Designing a minibinder against a C39 family peptidase

The binder covers a patch of a C39 family peptidase from Budvicia aquatica, made up of a helix, a neighbouring strand and the loops around them. It is a 64-residue minibinder that meets this surface with its own strands and helix.

Target sequence: MALRYKPPPSTCGPASLATILARYGSTETEADIAVQAYSSSRGTENWYLARYAQRLGYQYHFLTETDIAKVPTPSIIGVNVNRLNRAGNPSRAGHFITLLDSRDGYHLIADSLSGLHRLTAEEFEQKYRYRGFVLHIMKAEG

Starting binder sequence: MLKIKIEYEYNKNGFLVITAISNVGVKVPISFKKTDGSKYSDKEIKKLKLYALRAIIREIEESQ

The structures here are computed models, so read every effect on binding as a prediction rather than a measurement. Each design adds substitutions to the reference, meaning the best binder so far, and is compared with it.

1. Problem: Is the F15K/R58I variant predicted to bind more strongly than the starting reference? Solution: No, more weakly. In the reference, the binder's Phe15 rests against target His61, and its Arg58 forms a salt bridge with target Glu45 while lying near the like-charged Arg42. Lysine removes an aromatic ring and isoleucine removes a charge. The variant cannot be placed reliably on the target, so their effects remain unresolved.

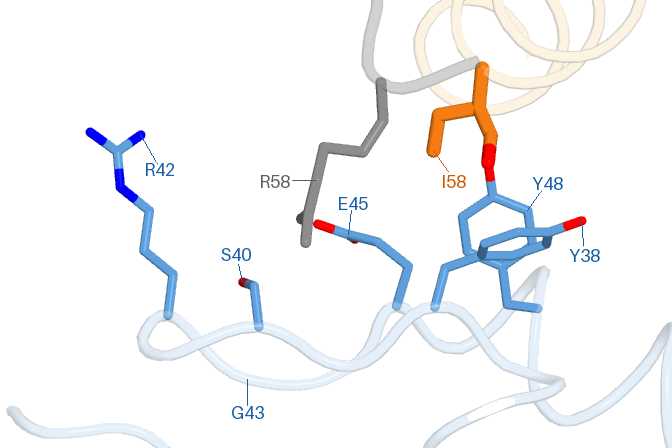
R58I beside target Tyr38, Arg42, Glu45 and Tyr48, with the old side chain gray, the new one orange and target residues blue. In every panel, a dashed line is a polar contact in that particular model; a bond that most other predictions lack is treated as absent in the text.

2. Problem: Tell me whether K33R affects how the binder is predicted to bind. Solution: It doesn't appear to, and the reference stays. Lys33, on the binder's third strand, makes backbone hydrogen bonds with target Phe62 and Thr64. Arginine keeps them, probably because this pairing uses main-chain atoms and the two side chains are similar.

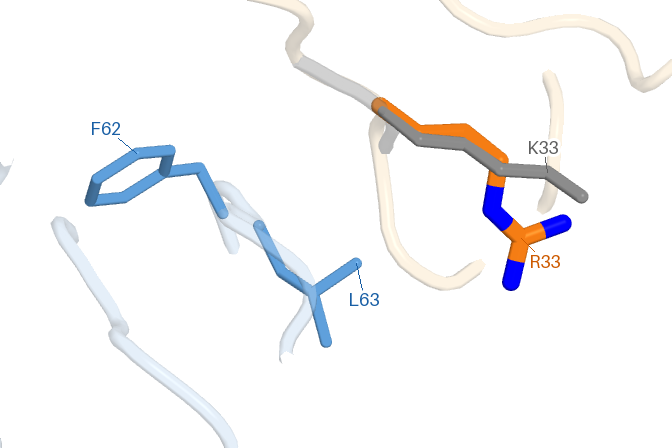
K33R beside target Phe62 and Leu63.

3. Problem: Is the modelled interaction likely to be reinforced by F15I/E61D? Solution: No, likely undermined severely. Isoleucine replaces the binder ring that lies against target His61, and aspartate shortens the helix side chain that pairs with target Arg42. Either change could put a partner out of reach, but no dependable bound structure emerges to show which.

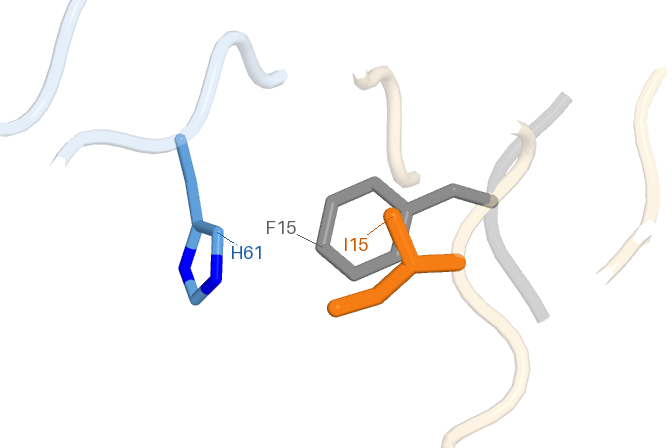
F15I beside target His61.

4. Problem: Is the L48H/Y51F variant predicted to be a stronger binder than the reference? Solution: Yes, stronger, and it becomes the reference. In the binder's helix, Tyr51 touches target Phe133, whereas Phe51 settles against target Asn46, Trp47 and Phe62. Losing the hydroxyl plausibly suits this largely aromatic site. Binder Arg58 also comes to rest on target Tyr38, though binder Phe32 leaves Phe133. Position 48 has no lasting target contact with either residue, but its contribution cannot be separated out.

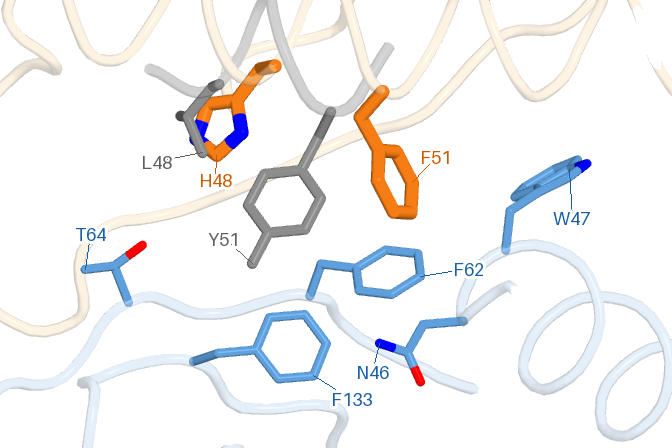
Y51F and L48H with target Asn46, Trp47, Phe62 and Phe133.

5. Problem: Tell me whether K33Y/E59Y affects predicted binding. Solution: It seems to: binding weakens greatly. Binder Tyr33 gains packing against target His61 and Leu63 but loses the backbone hydrogen bond to Phe62. In the binder's helix, Tyr59 lies against target Trp47 and Arg51, giving up Glu59's salt bridge to that arginine. Binder Phe15 also leaves His61. The added ring contacts apparently fail to repay these losses.

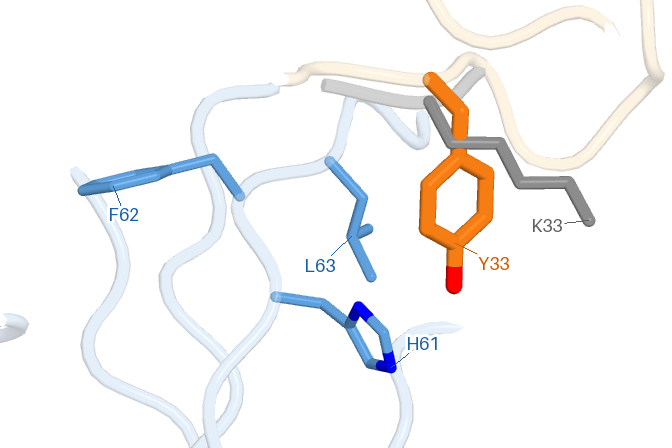
K33Y beside target His61, Phe62 and Leu63.

6. Problem: Is the modelled interaction likely to be reinforced by Y40R/F51Y? Solution: No, likely undermined severely. The binder's loop residue Tyr40 both packs against and hydrogen-bonds to target Thr64, a fit that flexible, charged arginine may not reproduce. F51Y restores the hydroxyl beside target Trp47 and Phe62. The variant has no trustworthy docked position, so neither substitution can be singled out.

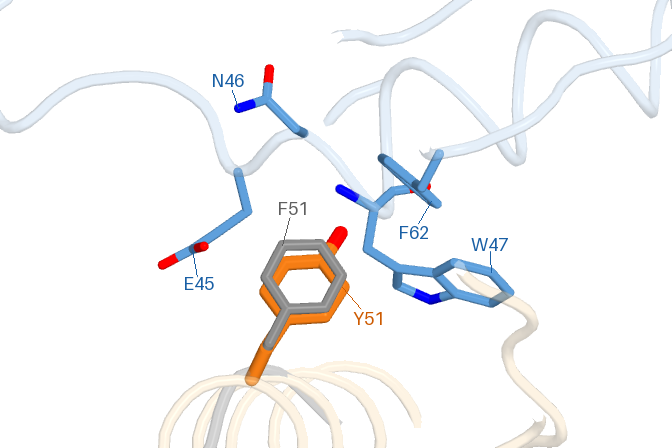
F51Y, laid onto the earlier design's pose, beside target Asn46, Trp47 and Phe62.

7. Problem: Is the V26I/K46L variant predicted to be a stronger binder than the reference? Solution: Yes, stronger, and both substitutions are carried forward. Binder positions 26, in the third strand, and 46, in the helix, make no sustained target contact before or after. The more hydrophobic side chains might steady the binder's fold, but the contacts do not explain the gain.

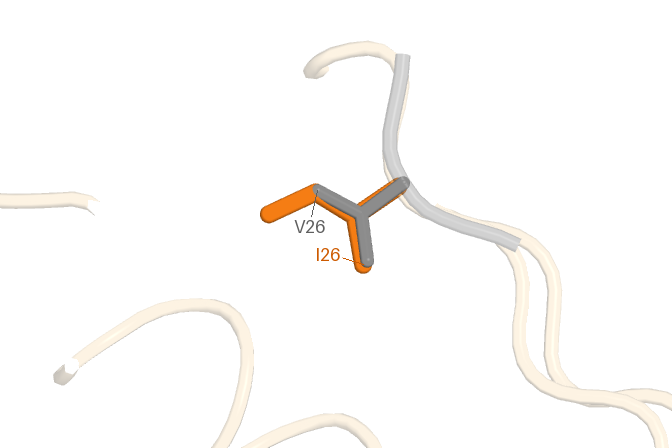
V26I, with no target residue near enough to draw.

8. Problem: Tell me whether I18V affects predicted binding. Solution: It doesn't appear to, so the reference stays. Position 18, in the binder's second strand, has no regular contact with the target as either residue. Trimming a methyl group here seems to be tolerated.

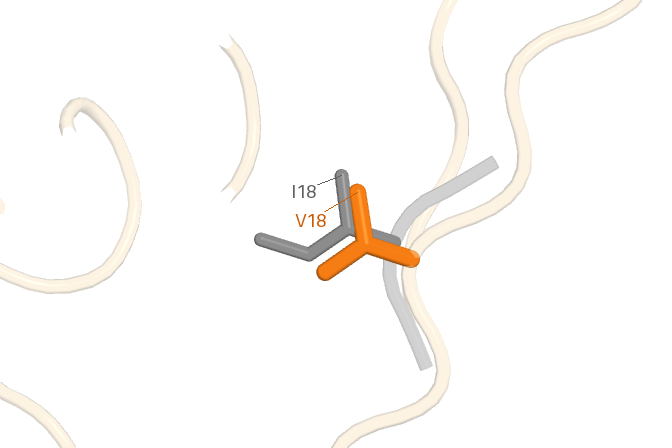
I18V, with no target residue near enough to draw.

9. Problem: Is the modelled interaction likely to be reinforced by S31N/Y40E? Solution: No, likely undermined severely. Binder position 31 only grazes target Phe62, whether serine or asparagine. Binder Glu40, however, loses both the packing and the hydrogen bond that Tyr40 makes with target Thr64. That is the likelier cause, although the substitutions are not tested separately.

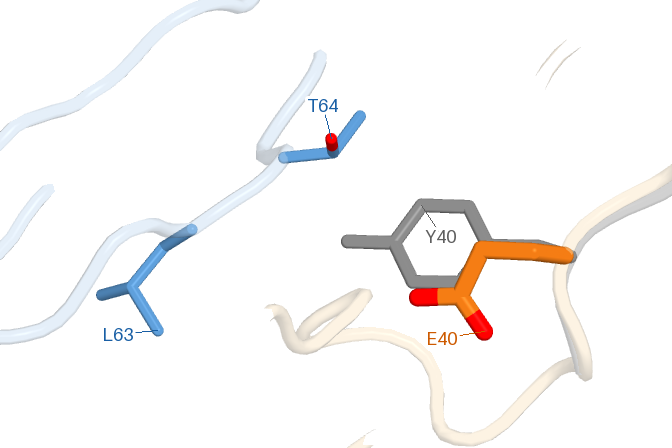
Y40E beside target Leu63 and Thr64.

10. Problem: Is the S31V/E62Y variant predicted to be a stronger binder than the reference? Solution: No, far weaker. Binder Val31 gains a hydrogen bond from its backbone to target Tyr60. Near the end of the binder's helix, Glu62 packs against and hydrogen-bonds to target Tyr38 and forms a salt bridge with target Arg51. Tyrosine lies against Tyr38 and Tyr48 but drops both polar links, and binder Arg58 leaves Tyr38. This suggests that a ring is a poor exchange for the acid.

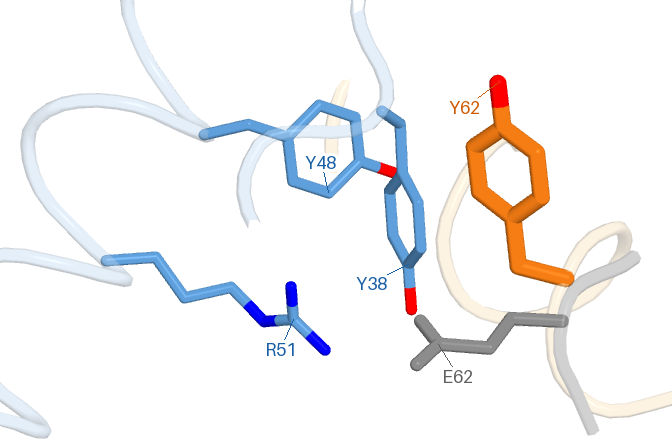
E62Y beside target Tyr38, Tyr48 and Arg51.

11. Problem: Tell me whether K34A/E62W affects predicted binding. Solution: It seems to: binding weakens greatly. Binder position 34 merely brushes target Thr64 before and after. Binder Trp62 keeps the packing and a hydrogen bond with target Tyr38, yet the salt bridge to Arg51 disappears and binder Arg58 again leaves Tyr38. Both aromatic replacements thus share these losses, pointing to charge or crowding, though neither is tested alone.

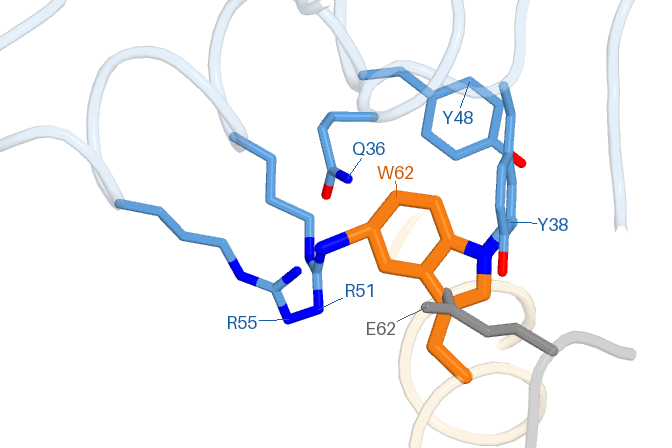
E62W beside target Tyr38, Tyr48, Arg51 and Arg55.

12. Problem: Is the modelled interaction likely to be reinforced by E59T? Solution: No, likely undermined. Binder Glu59 lies against target Arg51 and forms a salt bridge with it. Short, neutral threonine does neither and only skims target Trp47, while binder Arg58 loses its packing on Tyr38. This lone substitution, consistent with E59Y earlier, suggests that the position needs an acid able to reach Arg51.

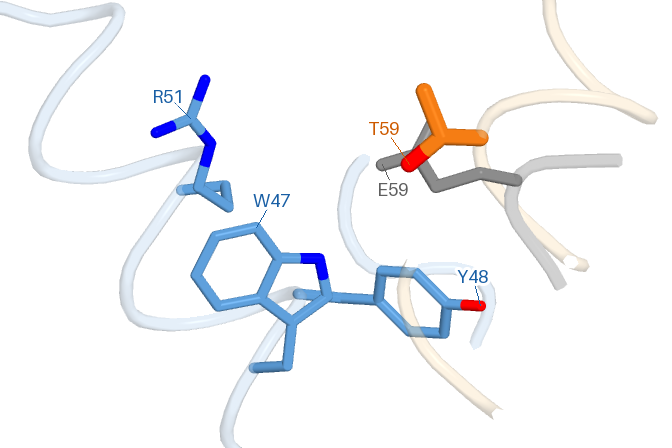
E59T beside target Trp47, Tyr48 and Arg51.

13. Problem: Is the V28I variant predicted to be a stronger binder than the reference? Solution: Yes, stronger, and it becomes the reference. Position 28, in the binder's third strand, packs against target Trp47 as either residue, and isoleucine's extra methyl probably fills the space better. Binder Arg58 gains a hydrogen bond to the backbone of target Tyr38, despite nearing the like-charged Arg42, and binder Glu59 gains one to target Tyr48.

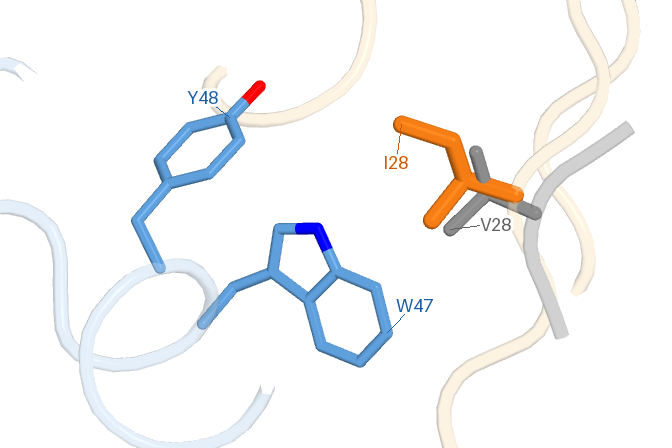
V28I beside target Trp47 and Tyr48.

14. Problem: Tell me whether I28W/R58V affects predicted binding. Solution: It seems to: binding weakens greatly. Binder Trp28 still touches target Trp47. Binder Val58 lies against Trp47 and Tyr48 but lacks arginine's packing and hydrogen bond with target Tyr38. The binder shifts, and its Arg54 loses the salt bridge to target Glu45, while its Glu62 gains bridges to target Arg51 and Arg55. Excess bulk at 28, lost reach at 58, or both may be responsible.

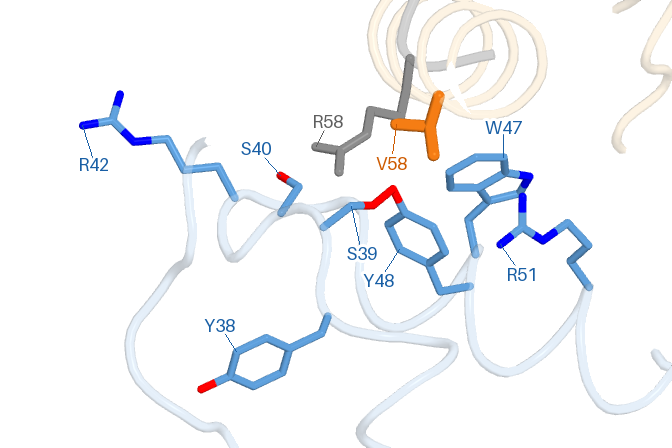
R58V beside target Tyr38, Arg42, Trp47 and Tyr48.

15. Problem: Is the modelled interaction likely to be reinforced by I30M/S31Y? Solution: No, likely undermined severely. Binder Ile30 spans target Trp47 and Phe62, whereas methionine touches only Trp47. Binder Tyr31 adds a backbone hydrogen bond with Phe62, and binder Arg54 stops packing against target Glu45. Branched isoleucine may fit between the rings better, but position 31 could share the blame.

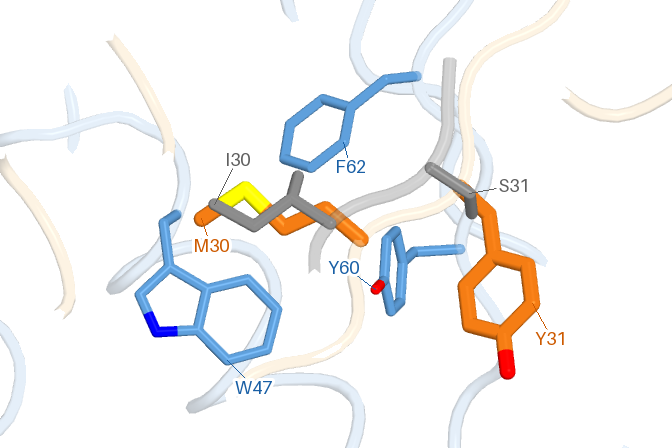
I30M and S31Y beside target Trp47, Tyr60 and Phe62.

16. Problem: Is the K33M/K34Y variant predicted to be a stronger binder than the reference? Solution: No, far weaker. Binder Lys33 pairs through its backbone with target Phe62 and Thr64, and binder Lys34 hardly reaches Thr64. The substitutions remove both positive charges from this stretch of strand, but the model finds no convincing placement, leaving the cause open.

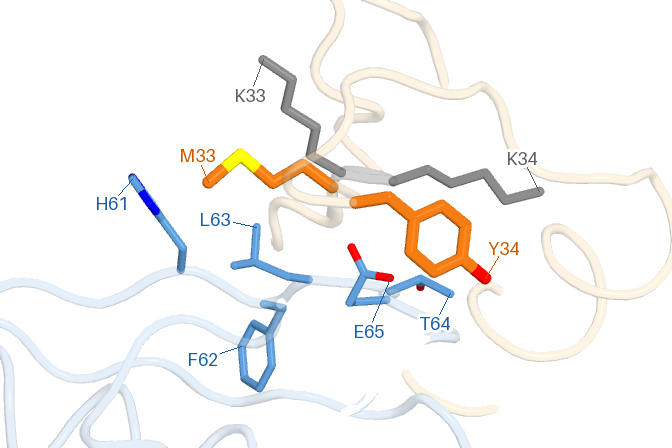
K33M and K34Y, laid onto the earlier design's pose, beside target residues His61 to Glu65.

The best binder overall is design 13, which carries V26I/V28I/K46L/L48H/Y51F. It is predicted to bind far better than the starting design, and its interface is modelled with confidence.

Final binder sequence: MLKIKIEYEYNKNGFLVITAISNVGIKIPISFKKTDGSKYSDKEILKHKLFALRAIIREIEESQ

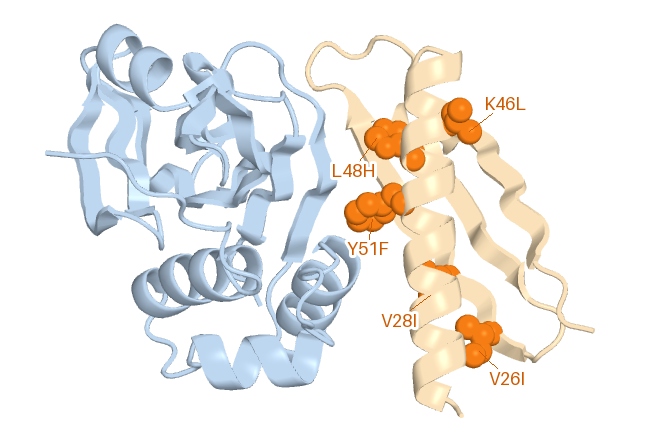
The final complex, with the target pale blue, the binder pale orange and side chains that differ from the start as orange spheres.

The predictions favor a snug hydrophobic cover for target Trp47 and Phe62, supplied by binder Ile28, Ile30, Phe32, Phe51 and Ala55. Along the target's strand, they favor backbone pairing through binder position 33, where lysine or arginine serves, and Thr35. Binder Phe15 against target His61 and binder Tyr40 against target Thr64 flank that pairing.

On the binder's helix, the models favor long, charged side chains: Arg54 for target Glu45, Arg58 for Tyr38 and Tyr48, Glu59 for Arg51, and Glu62 beside Tyr38. They argue against shortening and neutralizing Glu59. Less certainly, because these changes come in pairs, they also disfavor rings at binder positions 28, 33, 59 and 62, methionine at 30, and replacing Phe15, Tyr40 or Arg58.